User: The target is a DUF924 domain-containing protein from Alphaproteobacteria.

Target sequence: MNMLTDSHDAVTADWAAALLDFWFNQVGEAGWWSHDPALDKLCAARFETLWAKKQALPPDAFLDRADDALAAVLLFDQLPRNMFRGAAQAFATDALARGVARGAIAQGYDIQIGGTGRLFFYMPFQHSEALEDQQLSLTLFEGAGDPQSLEFAREHHSIIARFGRFPHRNDALGRETRPEEREAASHGLHW

Starting binder: MSFLEEWFDSGRYRRMASAFIERNPGTENGIRIKELLDRVDRSNDREVKEELLRLLFKIIFRI

All structures and binding outcomes here are computed, so experiments might show something different.

The first trial changes binder isoleucine 59 to aspartate, in helix 4, where it rests against target Trp33. What happens?

Advisor: Predicted binding is greatly reduced, and the binder cannot be placed reliably. A charged carboxylate probably makes a poor substitute for hydrocarbon beside that aromatic ring. The starting design remains the baseline.

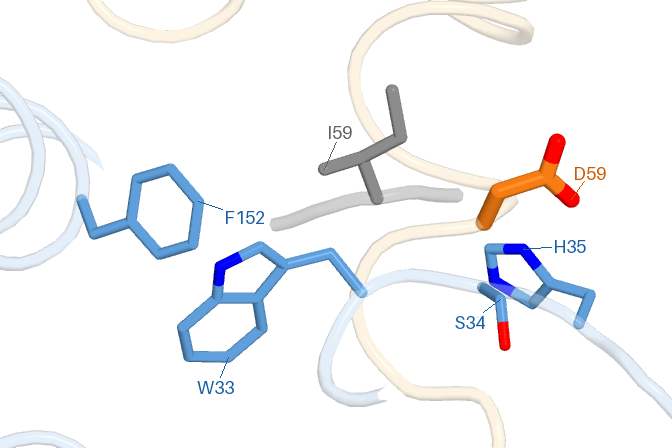
Isoleucine 59 to aspartate, overlaid on the earlier pose near target Trp33, with the old side chain gray, the new orange and target residues blue. The close-ups each come from a single predicted structure, whose polar contacts are dashed; only those that persist from model to model count as bonds in the text.

User: What about arginine 54 to glutamate with isoleucine 63 to arginine? Arg54, in helix 4, touches target Trp191, and the terminal Ile63 touches target His168.

Advisor: Predicted binding is improved, and both edits enter the baseline. Glu54 hydrogen-bonds to target His187. Arg63 settles into a pocket of target Trp23, Trp32, Trp33 and Met123, hydrogen-bonding to Gln78 and Asn82 there. Either edit could be responsible.

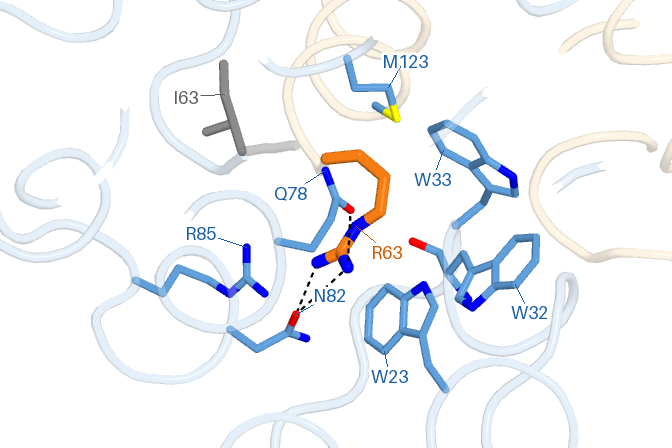
Isoleucine 63 to arginine near target Trp23, Trp32, Trp33 and Gln78, with the old binder overlaid on the new pose.

User: Next come tryptophan 7 to lysine and phenylalanine 20 to asparagine. Trp7, in helix 1, hydrogen-bonds to target Glu155, while Phe20, in helix 2, leans on target Trp33.

Advisor: This is a much poorer predicted binder. Lys7 forms a salt bridge with target Glu155, but Asn20 leaves target Trp33 and only grazes Gln148. Lost aromatic packing may outweigh the new charge pair, though the edits are not separated.

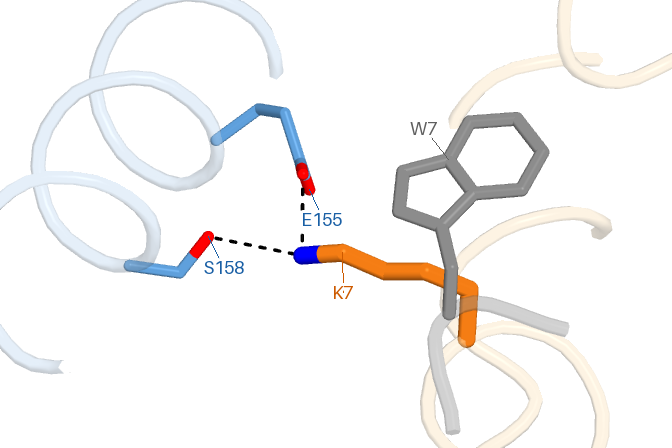
Tryptophan 7 to lysine, with target Glu155 and Ser158.

User: And arginine 23 to isoleucine? This helix 2 residue forms salt bridges with target Glu29 and Asp146 and lies against Gln148.

Advisor: Computed binding goes down sharply. Ile23 still touches target Gln148 but cannot pair with the carboxylates, suggesting that this acidic patch needs a positive partner.

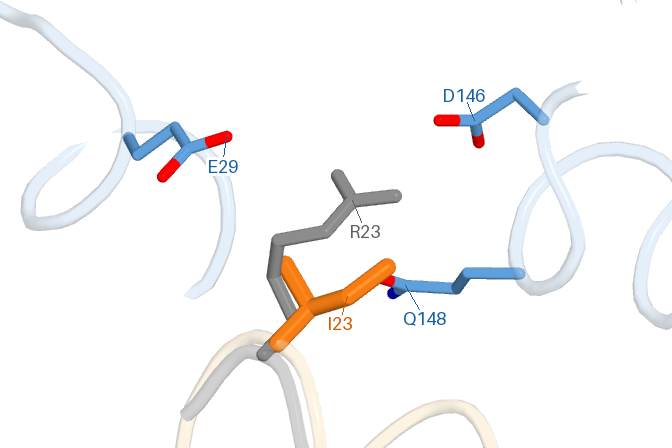
Arginine 23 to isoleucine, with target Glu29, Asp146 and Gln148.

User: In helix 4, Phe57 contacts target Glu155, Ile159 and His187. How does phenylalanine 57 to asparagine fare?

Advisor: Predicted affinity is lower. Asn57 touches target Leu189 instead of those partners. A small polar amide probably cannot cover the surface that the ring does.

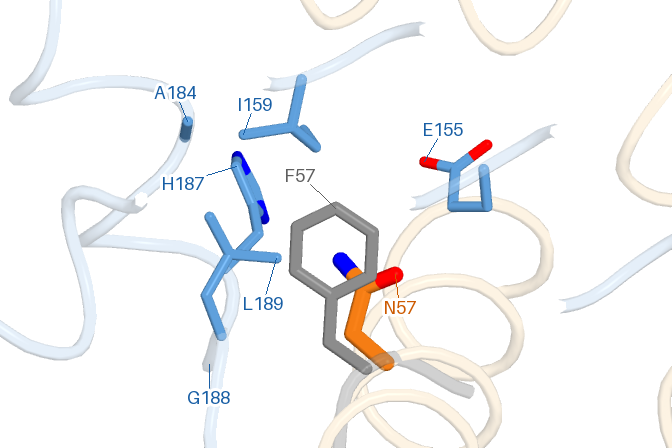
Phenylalanine 57 to asparagine, with target Glu155, Ile159, His187 and Leu189.

User: What follows from arginine 15 to asparagine plus arginine 63 to leucine? Arg15, in helix 2, forms a salt bridge with target Glu151, and Arg63 fills the tryptophan-lined pocket.

Advisor: Predicted binding is reduced. Asn15 hardly reaches target Glu151, and Leu63 lies outside the pocket, against target His168. The lost salt bridge, the vacated pocket or both could account for it.

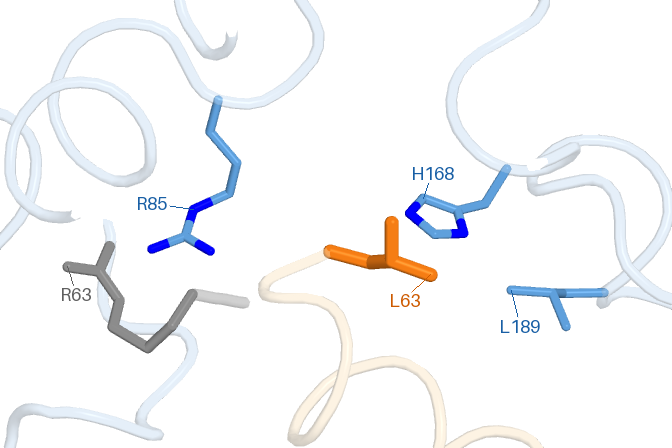
Arginine 63 to leucine near target Arg85, His168 and Leu189, with the old binder overlaid on the new pose.

User: Consider glutamate 6 to isoleucine with arginine 23 to tryptophan. Glu6, in helix 1, pairs with target Arg162, and Arg23 with target Glu29 and Asp146.

Advisor: Predicted affinity is far lower, with no dependable arrangement of the complex to inspect. Both edits replace salt-bridging residues with hydrophobic ones, which plausibly leaves target charges without partners.

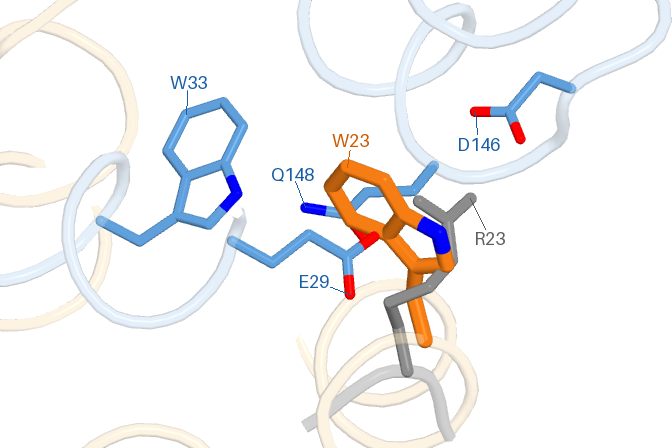
Arginine 23 to tryptophan, with target Glu29, Trp33, Asp146 and Gln148.

User: What does isoleucine 60 to methionine do? Ile60, in helix 4, sits against target Phe152, Glu155 and His156.

Advisor: Computed binding goes up, and Met60 joins the baseline. It touches the same target residues, so its contacts do not explain the gain. Its flexible, unbranched chain may simply fit better.

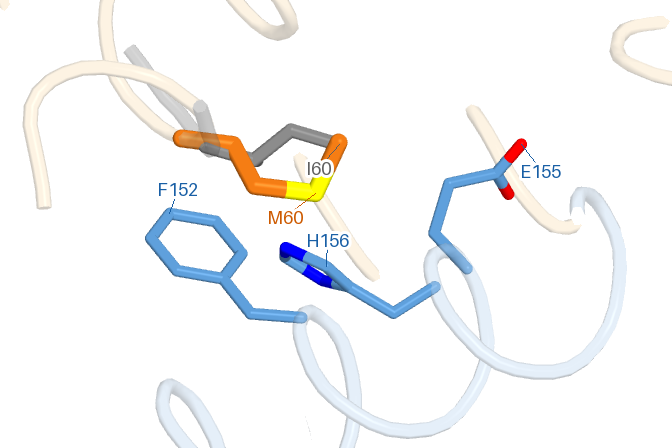
Isoleucine 60 to methionine, with target Phe152, Glu155 and His156.

User: Now take methionine 1 to glutamine and arginine 62 to leucine. The backbone of Met1 hydrogen-bonds to target Arg162. Arg62, ending helix 4, contacts target Ser34, His35 and Arg85 and pairs with Asp40.

Advisor: The result is a better predicted binder, and both edits are carried forward. Gln1 keeps the backbone bond, while Leu62 nestles against target Trp33, Ser34, His35 and Trp191. Added hydrophobic contact and relief of repulsion from target Arg85 may outweigh the lost salt bridge, although Gln1 could also contribute.

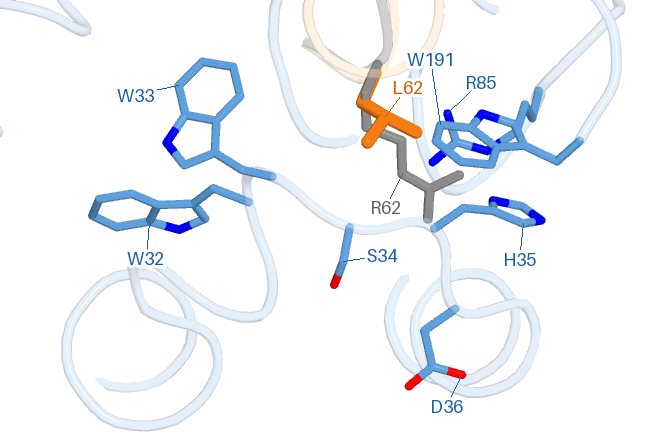
Arginine 62 to leucine, with target Trp33, His35, Arg85 and Trp191.

User: How about phenylalanine 3 to aspartate with glutamate 54 to histidine? Phe3, in helix 1, lies among target Ile159, Arg162, Phe163, Ala184 and His187. Glu54 hydrogen-bonds to target His187 and the Gly188 backbone.

Advisor: Computed binding drops steeply, and the binder's position becomes uncertain. Aspartate probably suits that largely nonpolar patch badly, and histidine may not reproduce the glutamate's bonds. Their separate effects are unknown.

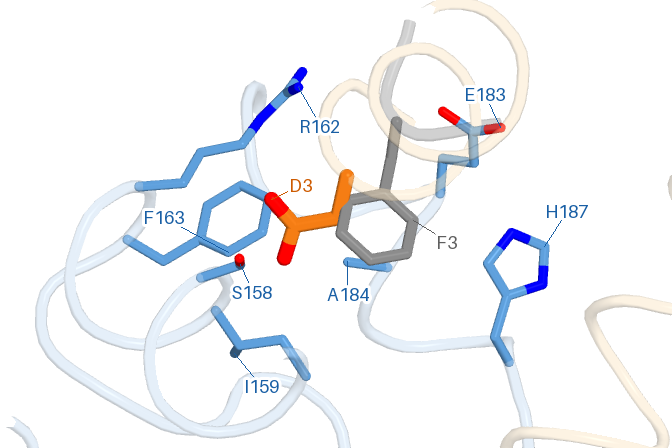
Phenylalanine 3 to aspartate, overlaid on the earlier pose near target Ile159, Arg162 and Phe163.

User: Another trial combines lysine 58 to glutamate and leucine 62 to asparagine, both in helix 4. Lys58 touches target Gly188 and Trp191 and bonds to the His190 backbone. Leu62 contacts target Trp33 through His35, and Trp191.

Advisor: Together they lower predicted affinity. Glu58 only brushes target His35, while Asn62 hydrogen-bonds to target Arg85 and the Trp32 and Ser34 backbones. These bonds apparently fail to repay the packing that both positions lose against target Trp191.

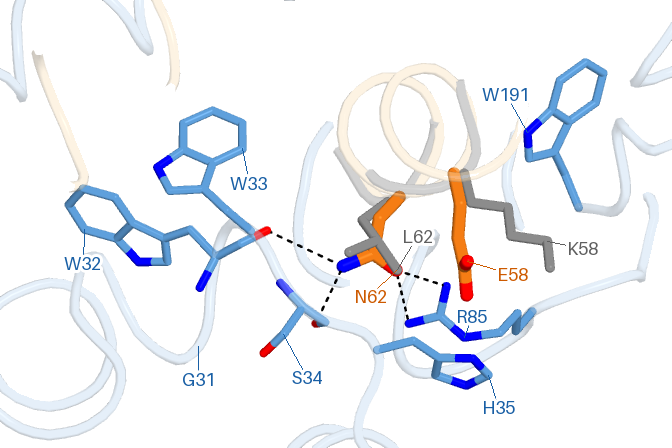
Leucine 62 to asparagine and lysine 58 to glutamate, with target Trp33, His35, Arg85 and Trp191.

User: What of arginine 12 to proline with arginine 63 to alanine? Arg12, in helix 2, forms a salt bridge with target Glu155, and Arg63 occupies the pocket.

Advisor: Predicted binding is strongly reduced. Pro12 loses the salt bridge and may distort its helix. Ala63 keeps contact with target Trp33 and a backbone bond to His127 but leaves most of the pocket empty. Both edits could be costly.

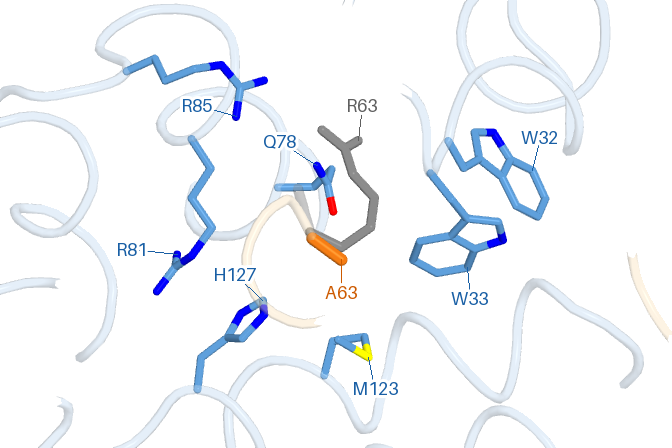
Arginine 63 to alanine, with target Trp32, Trp33, Gln78 and His127.

User: And glutamate 54 to arginine alone, at the position that bonds to target His187 and Gly188?

Advisor: Restoring the starting residue gives a far poorer predicted binder. Arg54 loses those bonds and, in an altered pose, merely skims target Glu151, while binder Phe3 loses contact with target Ile159. This suggests that Glu54 helps seat the binder and contributes to the gain in the second trial.

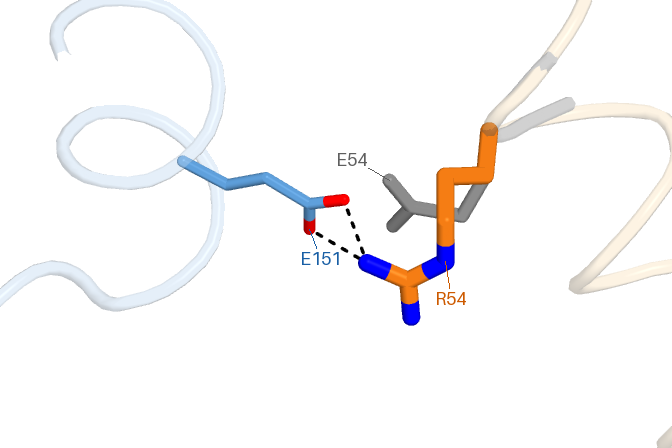
Glutamate 54 to arginine near target Glu151, with the old binder overlaid on the new pose.

User: Next are asparagine 24 to glutamate and lysine 58 to leucine. Asn24, in a loop, hydrogen-bonds to target Gln148. Lys58 lies along target Gly188 and Trp191, bonding to the His190 backbone.

Advisor: Predicted affinity is much lower. Glu24 loses its bond and touches target Trp33, close to the negative charge of target Glu29. Leu58 retains only target Trp191. Charge repulsion and missing hydrogen bonds are likely causes, though neither edit is tested alone.

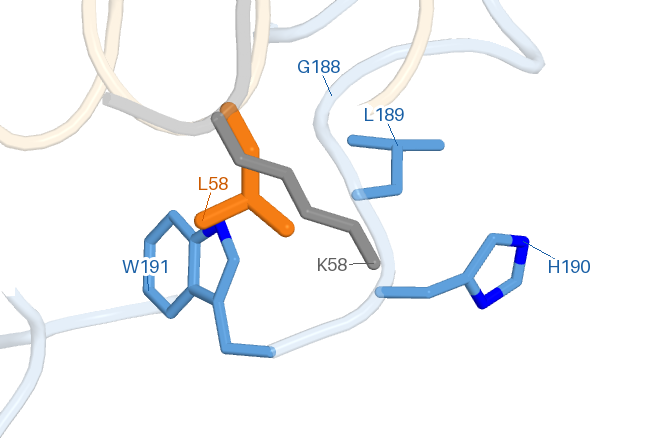
Lysine 58 to leucine, with target Gly188, His190 and Trp191.

User: What does arginine 63 to leucine do by itself? Arg63 contacts the pocket's tryptophans and hydrogen-bonds to target Gln78 and Asn82, near target Arg85.

Advisor: Predicted binding is essentially unchanged, and the baseline keeps Arg63. Here leucine stays in the pocket, touching target Trp23, Trp32, Trp33, Gln78 and Phe120. Nonpolar packing and less repulsion from target Arg85 may offset the lost hydrogen bonds. Since leucine lies outside the pocket in the earlier paired trial, its placement seems to depend on the rest of the binder.

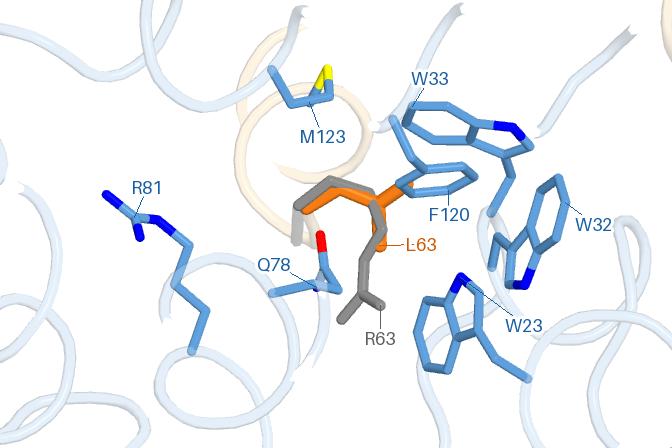
Arginine 63 to leucine, with target Trp23, Trp32, Trp33 and Phe120.

User: How does arginine 15 to valine fare? Arg15 pairs with target Glu151 and sits near the positive target Arg154.

Advisor: Computed binding goes down a long way. Val15 still touches target Glu151 but makes no salt bridge. As asparagine here also accompanies a decline, the charge pair probably matters more than any repulsion from target Arg154. Valine is also less suited to a helix.

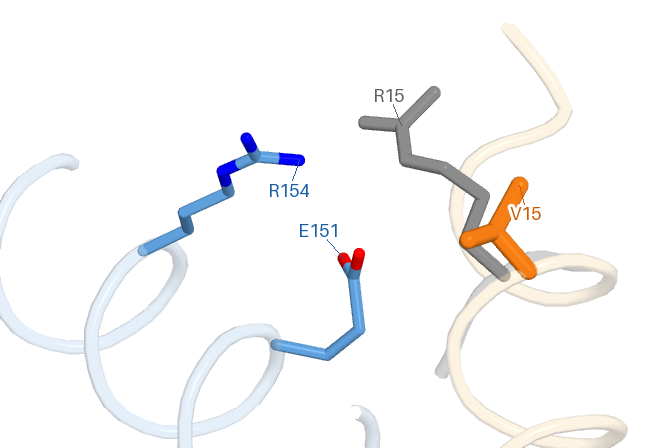
Arginine 15 to valine, with target Glu151 and Arg154.

User: Which design is best overall, and what does this target want from a binder?

Advisor: The best design is: QSFLEEWFDSGRYRRMASAFIERNPGTENGIRIKELLDRVDRSNDREVKEELLELLFKIMFLR

It carries methionine 1 to glutamine, arginine 54 to glutamate, isoleucine 60 to methionine, arginine 62 to leucine and isoleucine 63 to arginine. Predicted binding is greatly improved over the start, and the interface is modelled with confidence.

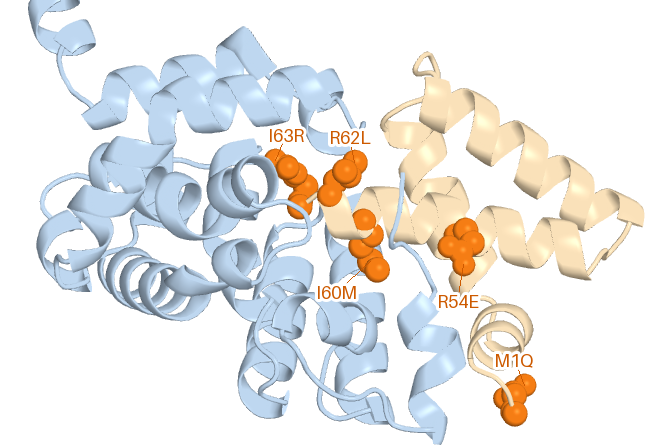
The final complex, with the target pale blue, the binder pale orange and side chains that differ from the start as orange spheres.

The predictions favor a hydrophobic face on binder helix 4: Phe57 and Met60 near target Glu155, and Ile59 and Leu62 against target Trp33. Position 63 appears to need enough bulk to fill the tryptophan-lined pocket, which arginine or leucine can supply. The binder's aromatic Phe3, Trp7 and Phe20 look worth keeping, though the evidence for them, as for Leu62, comes from paired edits.

Around that core, the predictions favor matched polar partners. Single edits support binder Arg15 at target Glu151, binder Arg23 at target Glu29 and Asp146, and binder Glu54 at target His187 and Gly188. Paired edits give weaker support to binder Glu6, Arg12, Asn24 and Lys58. The predictions weigh against small polar or acidic residues at the hydrophobic contacts and against neutral replacements for Arg15 or Arg23, and more tentatively against proline in helix 2 or a negative charge beside target Glu29.